The target was a cupin domain-containing protein from a Deltaproteobacteria bacterium.

Target (residues unprefixed): MMARAWELLETLDLAPHPEGGFYRRTYLSPHTLPPECLPPGFEGSRHLASAIVYLLMGHQKSVLHRIKSDELWHFHEGSPLIVYSIDIHGNLEEQKLGSNPGLGESYQVLVPAGRWFGAMVQQRDGFSLAGCTVFPGFDFQDFELGNRESLMAMYPQHRTLIRRLTH

Starting antibody Fv (heavy chain H:, light chain L:, each numbered sequentially): VH: EVQLVESGAEVVKPGASVKMSCKASGYTFTDHWMHWIKQTPGQGLEWIGAINPEYGMTSYTQKFKVKATLTSDKSSSTAYMQLSSLTSEDSAVYFCARGHPDDTYLLEYWGQGTSVTVSS VL: DIVMTQSPASLTVSLGQRATISCRASKSLDDEPFIQLHWYQQRPGQPPKLLIYLVSKLHSGVPARFNGSGSGTDFTLNIHPVEEEDAATYYCQHIRGFRATFGSGTKLEIK

Modelled complex:
Amino acid sequence: MMARAWELLETLDLAPHPEGGFYRRTYLSPHTLPPECLPPGFEGSRHLASAIVYLLMGHQKSVLHRIKSDELWHFHEGSPLIVYSIDIHGNLEEQKLGSNPGLGESYQVLVPAGRWFGAMVQQRDGFSLAGCTVFPGFDFQDFELGNRESLMAMYPQHRTLIRRLTH
Amino acid sequence: EVQLVESGAEVVKPGASVKMSCKASGYTFTDHWMHWIKQTPGQGLEWIGAINPEYGMTSYTQKFKVKATLTSDKSSSTAYMQLSSLTSEDSAVYFCARGHPDDTYLLEYWGQGTSVTVSS
Amino acid sequence: DIVMTQSPASLTVSLGQRATISCRASKSLDDEPFIQLHWYQQRPGQPPKLLIYLVSKLHSGVPARFNGSGSGTDFTLNIHPVEEEDAATYYCQHIRGFRATFGSGTKLEIK
């Protein structure tokens, strides 16, 4: 399990991600949309789409963060990955990204724009390799890491989860 | 509070080996990669490598793959570095440093350094 | 591997003036949305400490007179106004995968 994760980190030339885990961008559309063609709330132009490959080890977590685009997660290899999201009404959704539909796992998981979301590897001694596609394409100005104290004040009903998925 | 306490200064002969230690406290030892950095007087910092204490996985700069061996002991929360076939070029101060909780390579906490002198 | 080259090797700056320290990568780092380029300060007799991460973000407790910038192959640490306590050696660091590389270092002296 960990030998495979090590092999993937090396051969895919992955880099640390600010949310946790490792990634490499595999696609950035050369085409851009001006602000008038984007949903409300975007400042400036955006690429049509971007995609990364993402590796999360069992002792790591993807800390709660949000972006202004939809993000579609694709399962590739390893342990199922649990994707947590909190919508604007404070409702928590847990979705399993994995290869076994009979166990309630999905090969694809959508996180709608604007949700606070994070992830954990289901098997703590394993890893998860996934693809993530963002549309409109990723831009750093849209990326926001969750602050533990702020999120706990906003969603006190999810205090335990927020503590687990923040620093 | 996070502390990294390195072993004391070493004076060794050419051709010998030395093993130094870095004892960690104030955090969960297995949650963070431990890094080792060489500093030669009047020269810069050289990253030697890092070890994941949970799984024992290591990464090294090519220059140090044969020279250095990184190990750790979960039960004592101690990381070790062994340097082999020592020459005068190995005389330096060696630091251990701990990565951020989920970012293994952002070095927030450093030990005080272990001085190694290779002389005949 | 990516080589990090710093310039100048040493620099003398009058109190209150601007110090400019450069770090050049052997190839462009723009293939990543989060460029893993960091700056460390080492005062005499002390271990290094983190100043700036991800090119431009100040680490906790670092004064605003420190500024990081850059893209592609060229990265800069600026210190303005320079204070006596800034006399130190400054190192850039780049991370790719689970390997790290430090720059050669720049010694800053205060006149």

Nothing was measured; all structures and outcomes here were computed predictions.

Following H:T58→N/L:P33→G, predicted binding was far weaker than for the starting design, the initial reference. H:T58 in CDR-H2 had only grazed W6, while L:P33 in CDR-L1 had packed against Y23, R25 and F138. No reliable pose emerged. Glycine probably sacrificed both packing and loop rigidity, though neither substitution was tested alone.

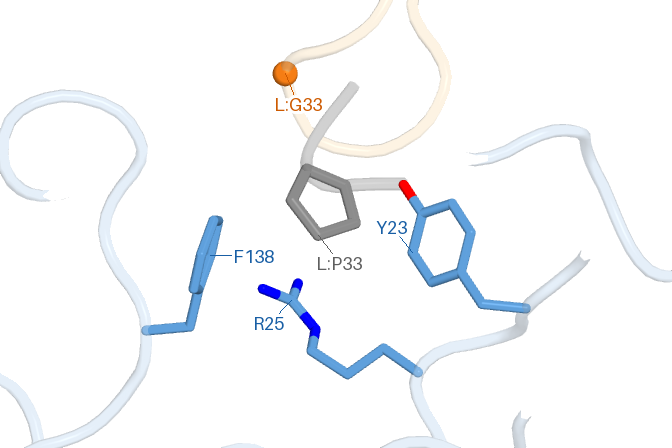
L:P33→G near Y23, R25 and F138, with the old side chain gray, the new one orange and target residues blue. Here and below, any dashes link polar atoms that lie close in one sampled model; the description keeps to bonds found in a majority of the models.

The L:P33→W complex was modelled as much less tightly bound than the reference, and its pose was uncertain. Tryptophan offered ample surface to Y23 and F138, so the site seemed to need proline's compact shape or backbone constraint rather than hydrophobic bulk.

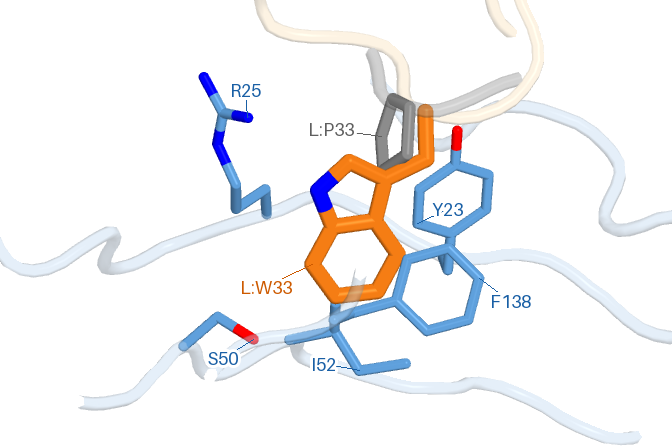
L:P33→W with Y23, R25, S50, I52 and F138.

H:D103→Y/L:G97→Y looked like a large step backward in predicted binding. H:D103 in CDR-H3 had brushed P16, and L:G97 in CDR-L3 had formed a backbone hydrogen bond with L14. The candidate could not be placed confidently. Either new ring might have crowded this stretch of the target.

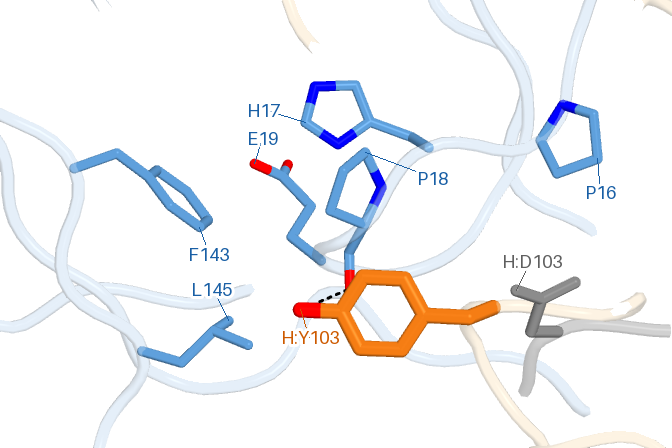
H:D103→Y with P16, H17, P18, E19, F143 and L145.

H:D102→Y made predicted binding weaker. This CDR-H3 aspartate had rested against K61 and H167, hydrogen-bonding to the latter. Tyrosine gave no dependable pose, suggesting that a large neutral ring could not replace a short carboxylate beside lysine and histidine.

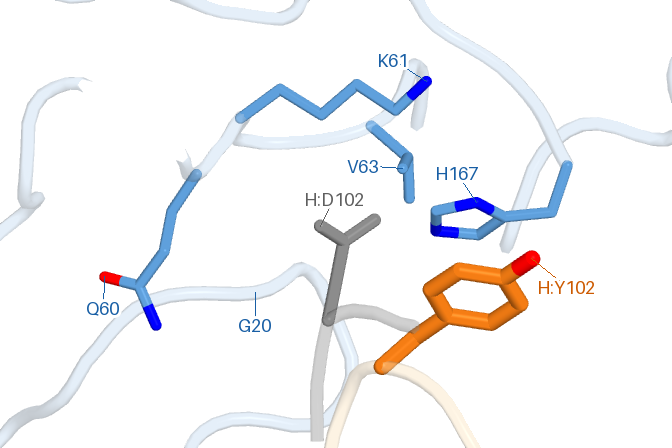
H:D102→Y with G20, Q60, K61, V63 and H167.

With H:Y55→D, computed binding held roughly steady. The CDR-H2 tyrosine had packed on M2 and H59 and hydrogen-bonded to the R124 backbone; aspartate merely skimmed M2. The H:H100–H167 and L:P33–R25 contacts also disappeared, but L:E32 gained packing on Y23 and a salt bridge to R24, which may have compensated. The reference was retained.

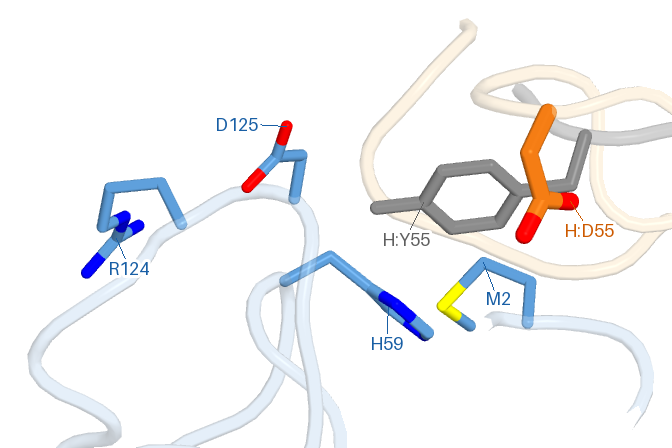
H:Y55→D with M2, H59, R124 and D125.

Following H:Y55→D/L:R96→A, the binder was expected to hold the target less tightly. L:R96 in CDR-L3 had made a salt bridge with D13, and the candidate lacked a trustworthy pose. Since H:Y55→D alone had been about neutral, losing that charge pair was the likelier cause, at least in this combination.

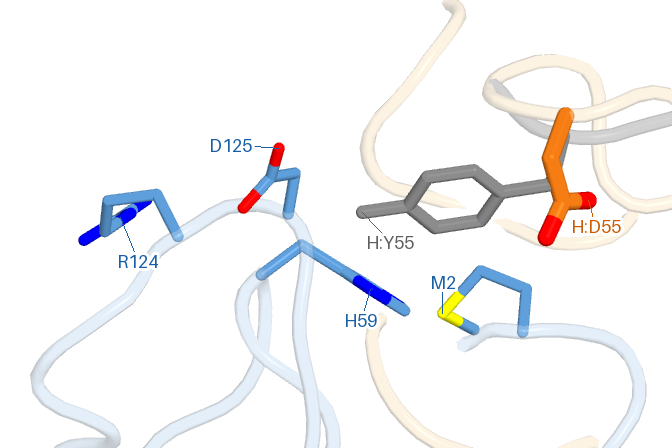
H:Y55→D overlaid on the reference pose, with M2, H59, R124 and D125.

The H:D102→K complex was predicted to be less tightly bound than the reference, with no clear pose. Lysine put a positive charge where aspartate had met K61 and H167. Together with the tyrosine result, this suggested a preference for a short, acidic hydrogen-bond acceptor.

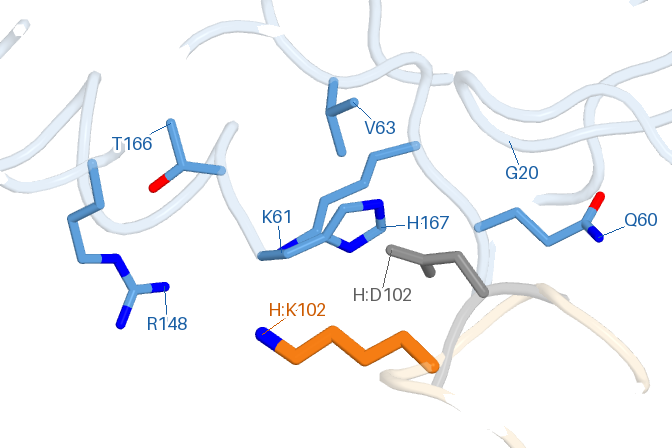
H:D102→K with G20, Q60, K61, V63, R148, T166 and H167.

H:W33→F/H:N52→D looked like an improvement in modelled binding and became the reference. The smaller ring at H:33 in CDR-H1 kept its contact with W6, while H:52 in CDR-H2 went from grazing H59 to packing on W6. H:Y55 gained D125 but stopped packing on H59, H:M57 left M2, and the L:R99–E10 salt bridge was lost. A better fit around the W6 helix was plausible, but neither substitution could be credited alone.

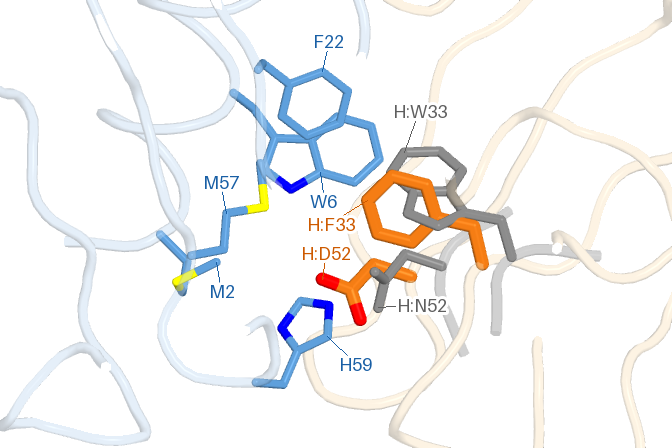
H:W33→F/H:N52→D with M2, W6, F22, M57 and H59.

H:D103→N/L:K57→Q made predicted binding stronger, and both substitutions were carried forward. Each exchanged a charge for a neutral amide with little local change: H:N103 lightly touched H17 as well as P16, and L:Q57 in CDR-L2 still lay against F140. Elsewhere, H:F33 reached F22, H:D52 hydrogen-bonded to H59, and H:Y55 packed on H59 again. Neutral groups may have been easier to bury beside proline and phenylalanine.

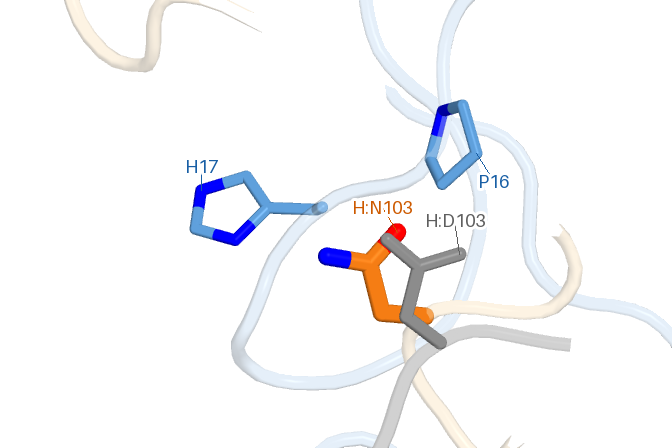
H:D103→N with P16 and H17.

With L:F34→K/L:G97→D, computed binding deteriorated sharply. L:F34 in CDR-L1 had nestled among H17, P18, Y23, F138, F140 and F143, whereas L:G97 by then only brushed D13 and L14. No convincing pose remained. Lysine was probably ill suited to that aromatic pocket, and aspartate might also have been repelled by D13.

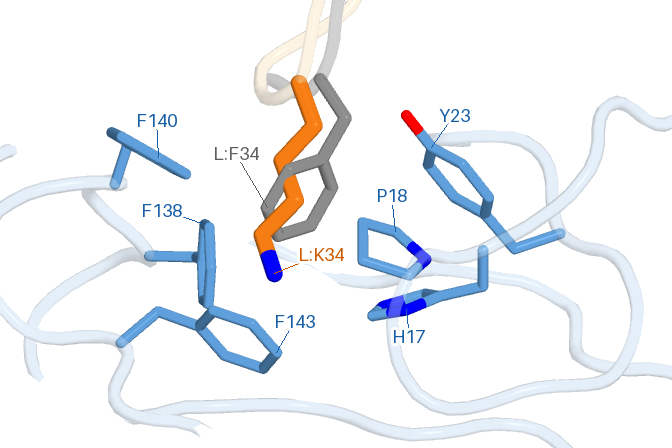
L:F34→K overlaid on the reference pose, with H17, P18, Y23, F138, F140 and F143.

Following H:D52→S/L:L54→R, the binder was predicted to bind less tightly. Serine stayed on W6 but lost the hydrogen bond to H59, although H:Y55 gained one. In CDR-L2, arginine kept leucine's contact with P18 but brought charge to a nonpolar surface. H:D102 also lost E19 and G20, and L:D31 lost a backbone hydrogen bond with R25. Either substitution could have been responsible.

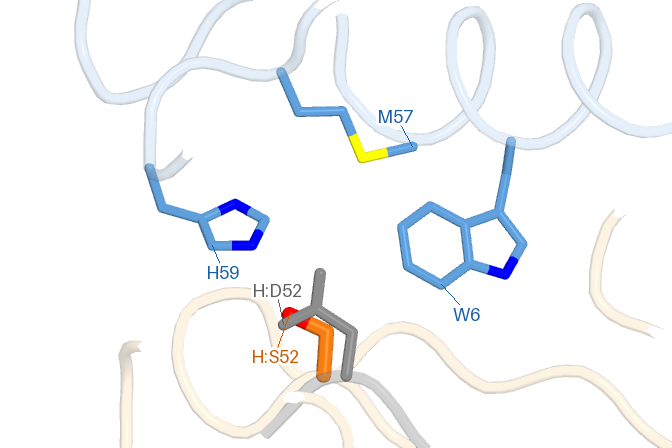
H:D52→S with W6, M57 and H59.

The H:Y55→K/L:L54→K complex was modelled as far less tightly bound, and its pose was unresolved. H:Y55 had packed on M2 and H59 and hydrogen-bonded to the H59 and R124 backbones. Because aspartate had been tolerated there earlier, losing the ring was an incomplete explanation. Positive charge near R124, or again at L:54 against P18, may have mattered.

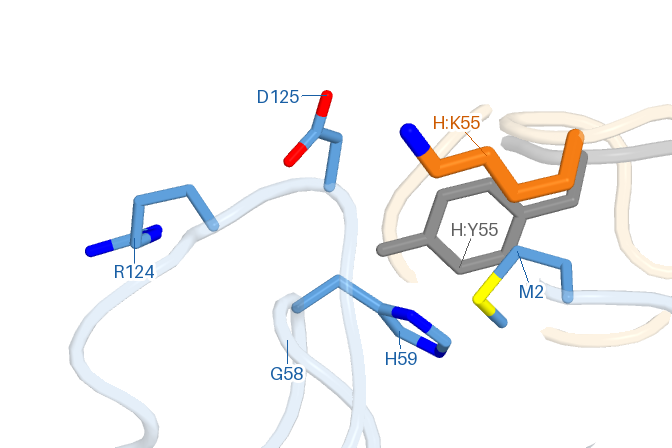
H:Y55→K with M2, G58, H59, R124 and D125.

L:I95→V looked like a large improvement in predicted binding and became the reference. The CDR-L3 valine, one methylene smaller, still packed on P16. H:D52 now packed on H59, and H:Y55 gained M57 and a hydrogen bond to the G58 backbone, while H:F33 and H:D52 left W6 and H:D102 left G20. The trim may have let the Fv settle differently, but local contacts did not explain so large a gain.

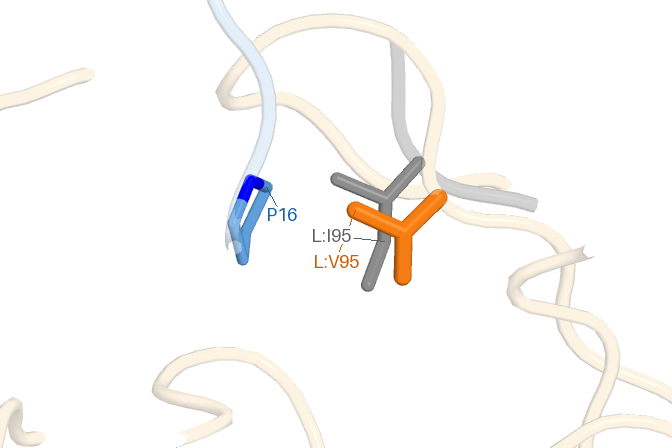
L:I95→V with P16.

H:D52→Y/H:Y105→G made predicted binding weaker. Tyrosine at H:52 traded the H59 contacts for W6, and glycine in CDR-H3 gave up most of H:Y105's packing on P16. H:Y55 lost M57 and its hydrogen bonds to the G58 and H59 backbones. New contacts elsewhere with W6, G20 and R25 apparently did not make up the difference.

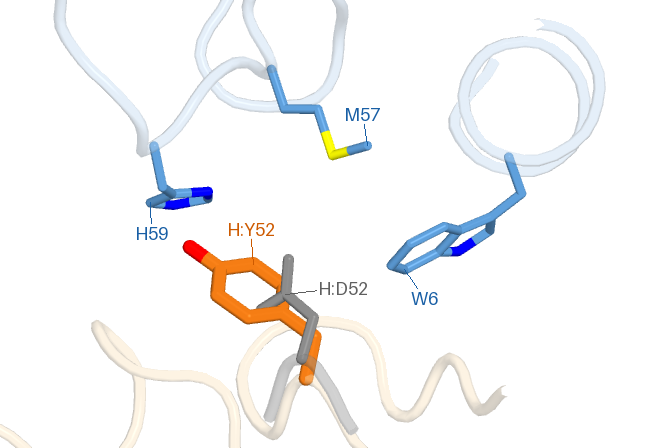
H:D52→Y with W6, M57 and H59.

The best design was therefore the L:I95→V candidate, which also carried H:W33→F/H:N52→D/H:D103→N/L:K57→Q. It had a confidently modelled interface and was predicted to bind far better than the start.

Final sequence: VH: EVQLVESGAEVVKPGASVKMSCKASGYTFTDHFMHWIKQTPGQGLEWIGAIDPEYGMTSYTQKFKVKATLTSDKSSSTAYMQLSSLTSEDSAVYFCARGHPDNTYLLEYWGQGTSVTVSS VL: DIVMTQSPASLTVSLGQRATISCRASKSLDDEPFIQLHWYQQRPGQPPKLLIYLVSQLHSGVPARFNGSGSGTDFTLNIHPVEEEDAATYYCQHVRGFRATFGSGTKLEIK

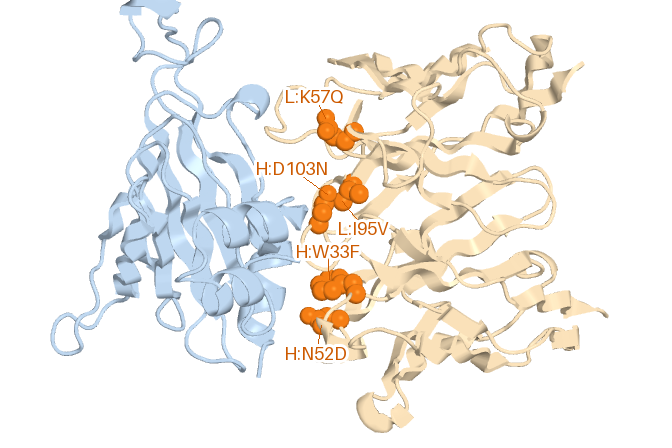
The whole final complex, with the target pale blue, the binder pale orange and side chains differing from the start as orange spheres.

Overall, the predictions favored a compact proline at L:33 against Y23, R25 and F138, a small hydrophobic residue at L:95 on P16, and a short acid at H:102 bonding to H167. Evidence from paired substitutions, less decisive, supported an aromatic at L:34 among P18, F138, F140 and F143, leucine at L:54 on P18, phenylalanine at H:33 beside F22, aspartate at H:52 bonding to H59, and neutral amides at H:103 and L:57. H:Y55 bonded to the backbones of G58, H59 and R124 in the final model, though it had been replaceable in the starting design.

The predictions disfavored tryptophan at L:33 and tyrosine or lysine at H:102. Combinations that put positive charge at L:34, L:54 or H:55, replaced L:G97, or removed the side chain of L:R96 or H:Y105 also fared poorly. Every predicted gain came from conservative substitutions that trimmed a side chain or adjusted its charge.